# Designing a minibinder against the kappa-b4 constant domain

The target was the Ig kappa-b4 chain C region, the constant domain of an antibody light chain. The site lay on a beta sheet and its adjoining loops, and the binder was a helical protein of 90 residues. All structures and binding outcomes here were computed, not measured.

Target sequence: DPVAPTVLIFPPAADQVATGTVTIVCVANKYFPDVTVTWEVDGTTQTTGIENSKTPQNSADCTYNLSSTLTLTSTQYNSHKEYTCKVTQGTTSVVQSFNRGDC

Starting binder: DAYADIKTEADLRRAMAALWTILEQIRRARKRGNKFSREEREIIIENLRRQKAVLEEAAERIEIRDPDLREELERLLAEFDEVIREIEAA

The predicted pose of the binder on its target:
């Protein structure tokens, strides 16, 4: 049976922005079958700066975990507001977002 | 994919850098007053434990020769444990 992912998104650390490069993290847990990860910035699908890593399948429950990072320059990051990680399994998507600067 | 298939010390360094970033961002999310629900804490802990296990298994396979890399690996593994404990304490 399919198992939908549980998804969390993590904004970049504030001191990372000062270094000139920003990395945003998205994790997707306990899913089967495989998923597709899409990053969007202010509604625009990103095609570069993305790295994904999937753990081996858990022998006990046949599920995977995935970590995805989106790397941007600090200039790019500060020029946009809404950062979205969308994890799609078949026709079902789980979406997590944050806005830069929100508390 | 950066750390799905770790075969060399270079692969390990790349995976470790990514995982340092992930751990730091999780820890800082807590410091900014971001409150995780019980379910969210369980998700984070499970993800971190699986990633740590992947790193440990890869490091054993590779038989690291660079002592600086081995030292950084041990610091990273300890950091996993500390972040997990911080989240569990919530």
């Amino acid at each position: 049976d399919p198992v939908a992912p549980t998804v969390l998104i993590f904004p970049p650390a504030a001191d990372q922005v000062a270094t000139g490069t920003v990395t945003i993290v998205c994790v997707a847990n306990k899913y089967f079958p495989d998923v597709t990860v899409t990053w969007e910035v202010d509604g625009t699908t990103q095609t570069t700066g993305i790295e994904n890593s999937k753990t081996p399948q858990n022998s006990a429950d046949c599920t995977y975990n995935l970590s995805s990072t989106l790397t941007l320059t600090s200039t790019q990051y500060n020029s946009h507001k809404e950062y979205t990680c969308k994890v799609t399994q078949g026709t079902t998507s789980v979406v997590q977002s944050f806005n830069r600067g929100d508390c | 994919d950066a750390y799905a298939d770790i075969k060399t010390e270079a692969d390990l360094r790349r995976a470790m850098a990514a995982l340092w970033t992930i751990l730091e961002q999780i820890r800082r999310a807590r410091k900014r007053g971001n409150k995780f629900s019980r379910e969210e804490r369980e998700i984070i802990i499970e993800n971190l434990r699986r990633q740590k296990a992947v790193l440990e298994e890869a490091a054993e396979r590779i038989e690291i020769r660079d002592p600086d890399l081995r030292e950084e690996l041990e610091r990273l593994l300890a950091e996993f444990d500390e972040v997990i404990r911080e989240i569990e304490a919530a």

Residues are numbered sequentially along each chain, with no antibody scheme. Every substitution was in the binder, and each variant was compared with the template, meaning the best design up to that point.

## I44E + E46F

I44E + E46F was predicted to be damaging. The pair put a charge in place of a hydrophobic side chain in helix 2 and swapped a nearby acid for an aromatic ring. Neither the starting design nor this variant docked convincingly, so contacts could not explain the decline.

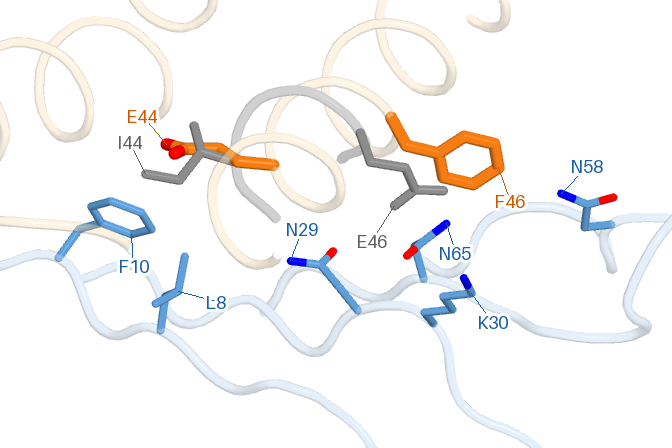
I44E + E46F near target L8, F10, N29 and K30, with old side chains gray, new ones orange and target residues blue. Each close-up shows one of several predicted models, with close polar atoms joined by dashes; the text counts only contacts that most of the models share.

## A4S

A4S was predicted to be tolerated. Adding a hydroxyl to the N-terminal loop left the binding mode as uncertain as before.

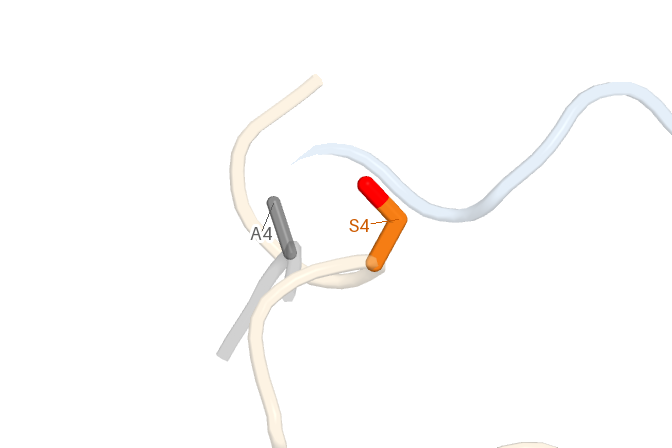
A4S, with the old binder laid onto the new pose and no target residue close enough to draw.

## R32M + F36V

R32M + F36V was predicted to be harmless. Removing a charge from helix 1 and shrinking a hydrophobic residue in the following loop still gave no reliable placement on the target.

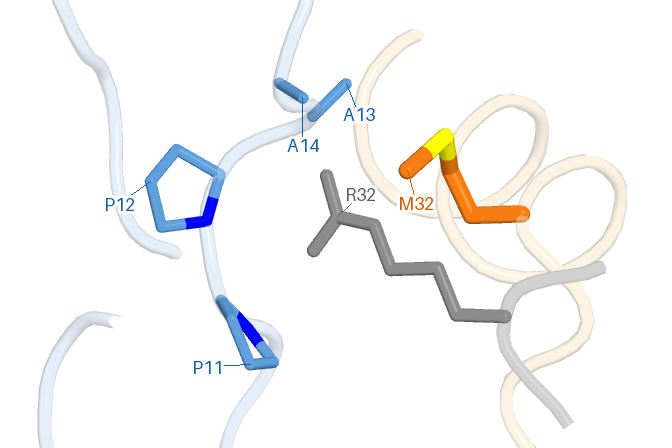
R32M beside target P11, P12, A13 and A14.

## E46Q + Q51I

E46Q + Q51I gave a comparable predicted binder. In helix 2, the new Q46 hydrogen-bonded to target N29, while I51 only grazed target T55. The starting design remained the template.

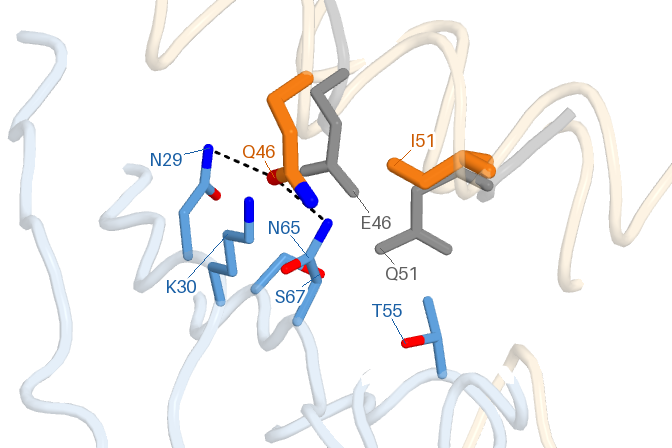
E46Q + Q51I with target N29, K30, T55, N65 and S67.

## A2S + Y3Q

A2S + Y3Q made no appreciable difference to the prediction. Both new polar side chains in the N-terminal loop merely brushed target K54.

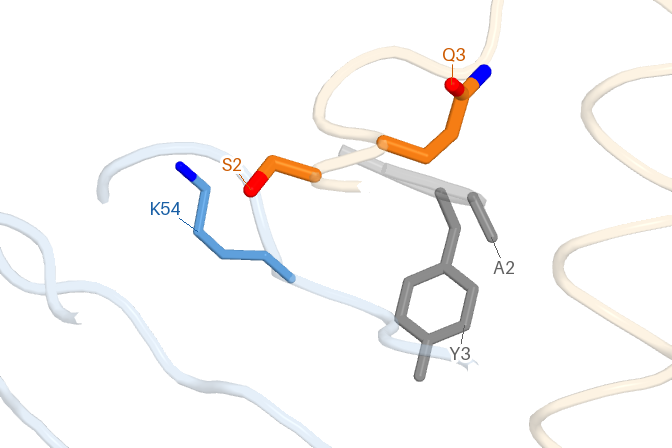
A2S + Y3Q near target K54, with the old binder laid onto the new pose.

## D1G + I43V

D1G + I43V was predicted to be tolerated. G1 made no lasting contact. In helix 2, V43 rested against target T6, L8 and N29, with a backbone hydrogen bond to N29, but this brought no overall gain.

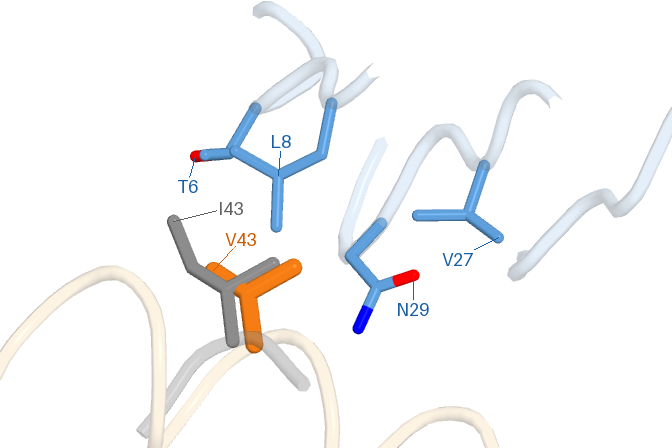
I43V among target T6, L8, V27 and N29.

## R28N + E46D

R28N + E46D was also predicted to be harmless. N28, in helix 1, lay against target A13. The shorter acid D46 hydrogen-bonded to target N29 and N65 and leaned on target K30. The template stayed unchanged.

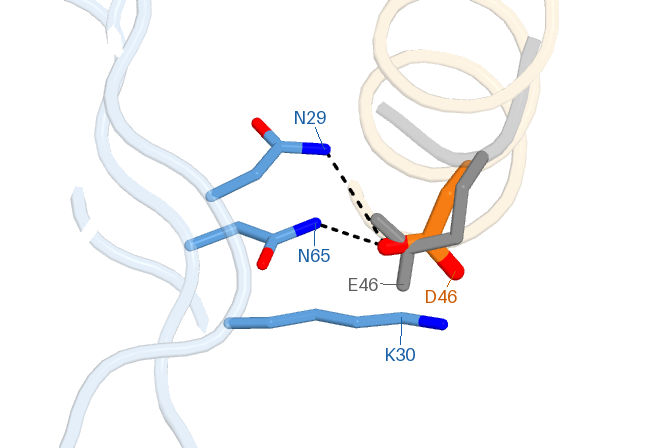
E46D with target N29, K30 and N65.

## Q25N + R28H

Q25N + R28H was predicted to be advantageous and became the template. Where the starting design had no dependable pose, helix 1 now had defined partners. N25 hydrogen-bonded to target Q16 and the backbone of target T23, and packed against target V25. H28 covered target A13 and A14 and hydrogen-bonded to the backbone of target P12 and A14.

Exposed loop backbone offers hydrogen-bonding groups that compact polar side chains can satisfy, which may explain the gain. Neither substitution was tested alone.

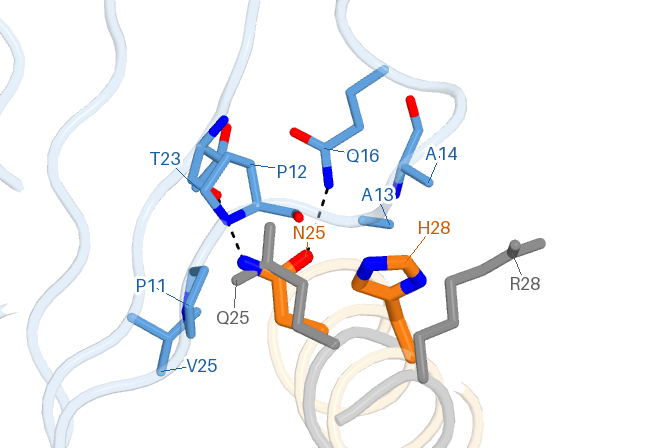
Q25N + R28H with target P12, A13, A14, Q16, T23 and V25.

## Y3R + E40T

Y3R + E40T was predicted to be tolerated but was not kept. Y3 had rested on target S53, whereas R3 found no steady partner. T40, in helix 2, preserved the packing of E40 against target L8. Binder F36 also lost its contact with target F10, at no evident net cost.

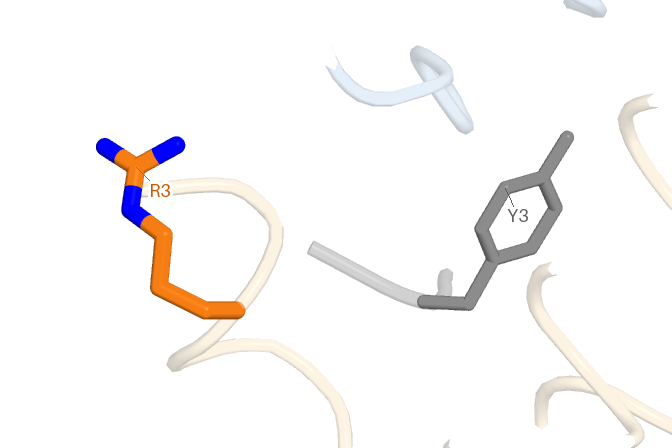
Y3R, with the old binder laid onto the new pose and no target residue within drawing range.

## A2V + Q51H

A2V + Q51H made a better predicted binder, and both substitutions were carried forward. A2 had only skimmed target N52 and S53. V2 packed against target E51 and formed a backbone-to-backbone hydrogen bond with target N52, plausibly helped by valine's preference for extended conformations.

H51 kept the hydrogen bond that Q51 had made to target S67 and added ring packing against target S53 and T55. A close approach between two acids, binder E24 and target D15, also disappeared. Any of these changes could have contributed.

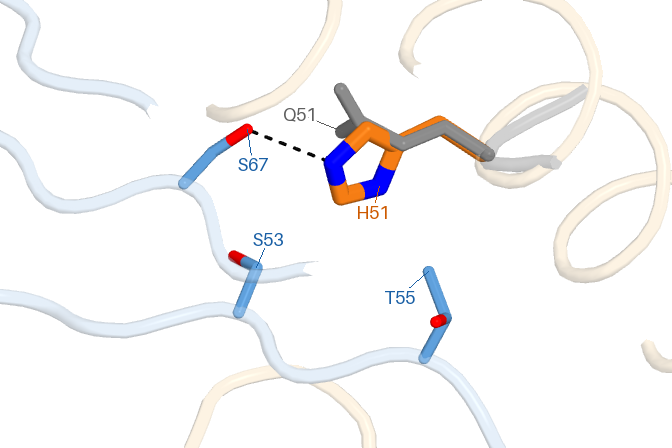
Q51H with target S53, T55 and S67.

## A18H

A18H was predicted to be strongly advantageous and joined the template. In helix 1, A18 had scarcely reached target E51. The histidine packed against target E51 and S53 and hydrogen-bonded to S53. As this was a single substitution, the gain belonged to it. The likely reason was that an imidazole could both fill the space and satisfy a hydroxyl on this polar patch.

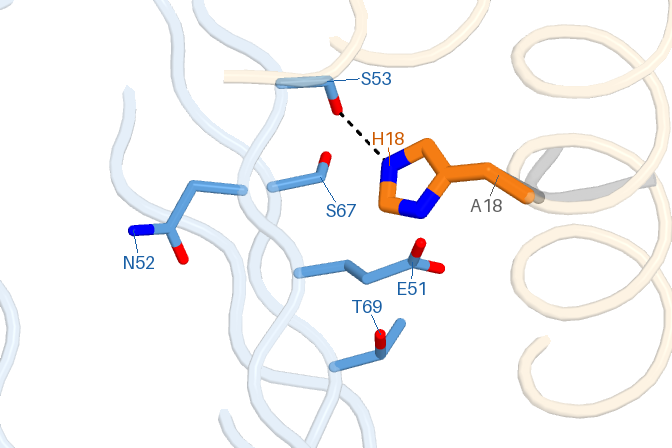
A18H with target E51, N52, S53, S67 and T69.

## N25Q + F36D

N25Q + F36D was predicted to be harmless and was not adopted. Q25 retained the contacts with target Q16 and V25, while its backbone partner shifted from target T23 to A13. D36 gave up the packing of F36 on target F10, and binder V2 gained contact with target S53. In this setting, either amide seemed workable at position 25.

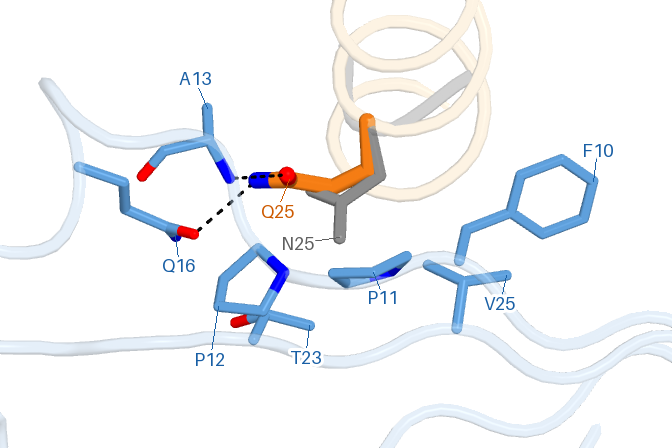
N25Q with target F10, A13, Q16, T23 and V25.

## H18L + I43F

H18L + I43F was a far poorer predicted binder. L18 touched target T69 but lost the histidine's packing on target E51 and S53 and its hydrogen bond. F43 kept the isoleucine's contacts and added target V7 and V27. Elsewhere, binder N25 gained a hydrogen bond to the backbone of target A13, but binder H28 lost its bond to target A14 and binder R50 its bonds to target T63.

Given the A18H result, removing the histidine probably mattered, although the bulky F43 may also have displaced the helices.

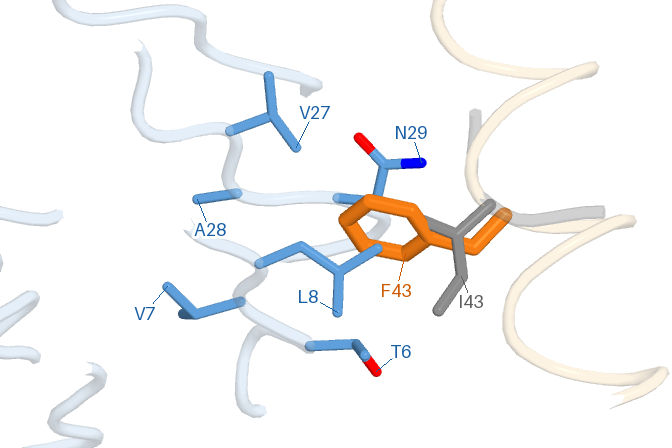
I43F with target T6, V7, L8, V27 and N29.

## A29S + N34Y

A29S + N34Y left the prediction about level and was set aside. S29, in helix 1, grazed target F10 as alanine had, and loop position 34 stayed out of steady contact. Binder R32 gained a hydrogen bond to the backbone of target P12, while binder N25 let go of target Q16 and binder H28 of target A14.

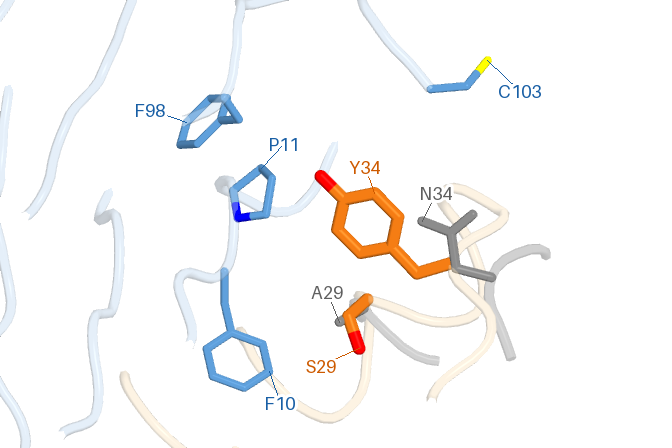
A29S + N34Y with target F10, P11, F98 and C103.

## E46K

E46K was predicted to be harmful. E46 had made only glancing contact with target N29, N58 and N65, but the lysine brought a positive charge close to target K30. Binder R50 also lost its hydrogen bonds to target T63. Repulsion was a reasonable explanation, consistent with neutral Q46 and acidic D46 having been tolerated in earlier pairs.

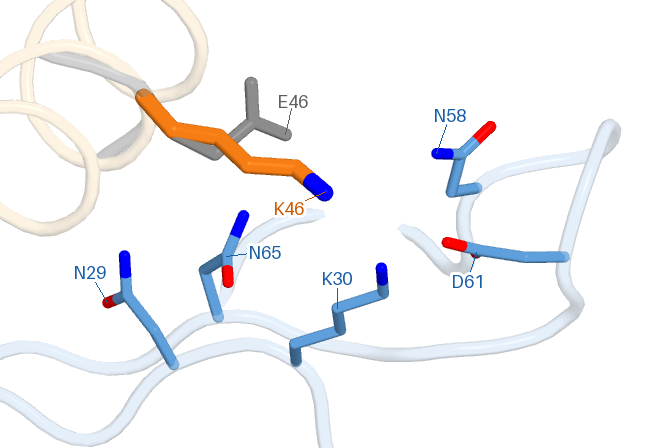
E46K with target N29, K30, N58, D61 and N65.

## D1Y + R50Q

D1Y + R50Q was predicted to be severely damaging. D1 had hydrogen-bonded to the backbone of target K54, whereas Y1 only skimmed that stretch. Binder V2 lost its backbone bond to target N52, and binder Y3 its packing on target K54 and T55.

In helix 2, R50 had packed against target T55, N58 and N65 and hydrogen-bonded to target T63. Q50 kept only faint contact with the first three. Binder E24 again approached target D15, and new contacts from binder H18 and I22 did not compensate. Both edited sites loosened, so the blame could not be divided.

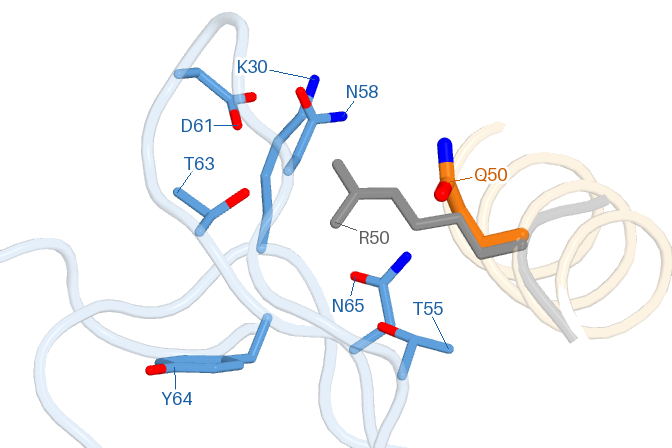
R50Q with target T55, N58, T63 and N65.

## R30V + I43A

R30V + I43A was predicted to be helpful and became the template. Position 30, in helix 1, had no steady target contact before or after. A43 still packed against target T6 and N29 but lost target L8 and the backbone hydrogen bond to N29.

Elsewhere, binder N25 gained a hydrogen bond to the backbone of target F10, and binder E24 settled against target A13, though near the like-charged D15. Binder Y3 and R50 shed some contacts. A smaller residue 43 may have let the helices reseat, but the contacts did not clearly explain the gain.

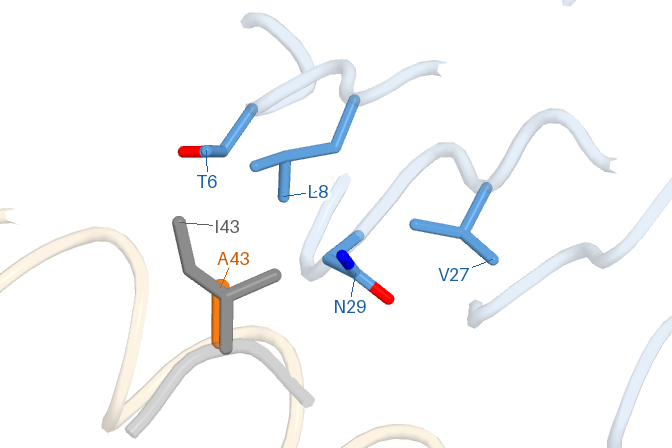
I43A with target T6, L8, V27 and N29.

## R50A

R50A was predicted to be tolerated and was not kept. R50 had packed against target T55 and N58, and A50 touched target T55 and N65. Binder E46 gained a salt bridge with target K30 while nearing target D61, another acid, and binder N47 gained a hydrogen bond to the backbone of target L66. The arginine was therefore dispensable in this template, hinting that D1Y contributed to the earlier decline.

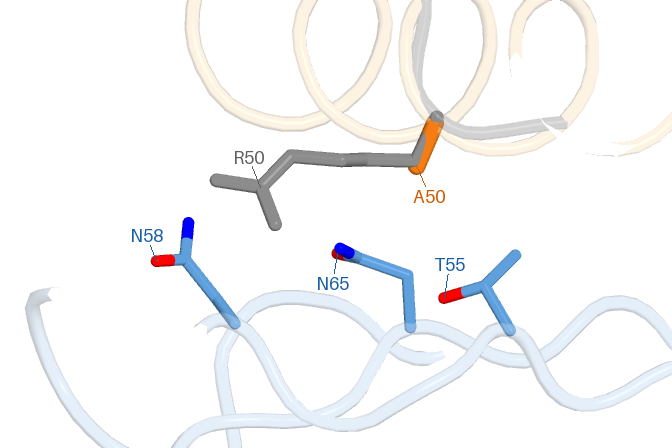
R50A with target T55, N58 and N65.

## What this target wants from a binder

The best design carried A2V + A18H + Q25N + R28H + R30V + I43A + Q51H. It was a far better predicted binder than the start, with a confidently modelled interface.

Final binder: DVYADIKTEADLRRAMAHLWTILENIRHAVKRGNKFSREEREAIIENLRRHKAVLEEAAERIEIRDPDLREELERLLAEFDEVIREIEAA

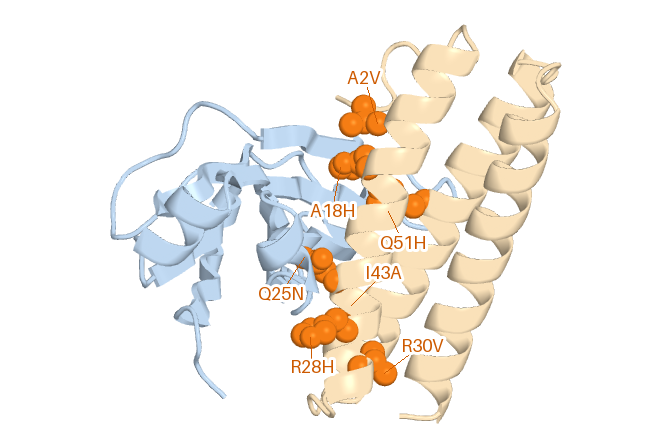
The whole final complex, with the target pale blue, the binder pale orange and side chains that differ from the start as orange spheres.

The predictions favored polar rings on the sheet's polar patch. The clearest case was binder H18 against target E51 and S53, with binder H51 nearby bonding to target S67. They also favored an amide at binder position 25 and histidine at 28 along the target's P11 to Q16 stretch, and an N-terminal D1 and V2 able to bond to the backbone of target K54 and N52.

In the final model, hydrophobic binder residues I26, A29, F36 and I44 covered the patch formed by target L8 and F10, although F36 appeared replaceable. Binder N47 hydrogen-bonded to target N29 and S67. A small side chain sufficed at position 43, and position 50 did not need arginine.

The predictions disfavored a positive charge at binder position 46, beside target K30. They also argued against leucine at 18 with phenylalanine at 43, tyrosine at 1 with glutamine at 50, and glutamate at 44 with phenylalanine at 46, each tested only as a pair.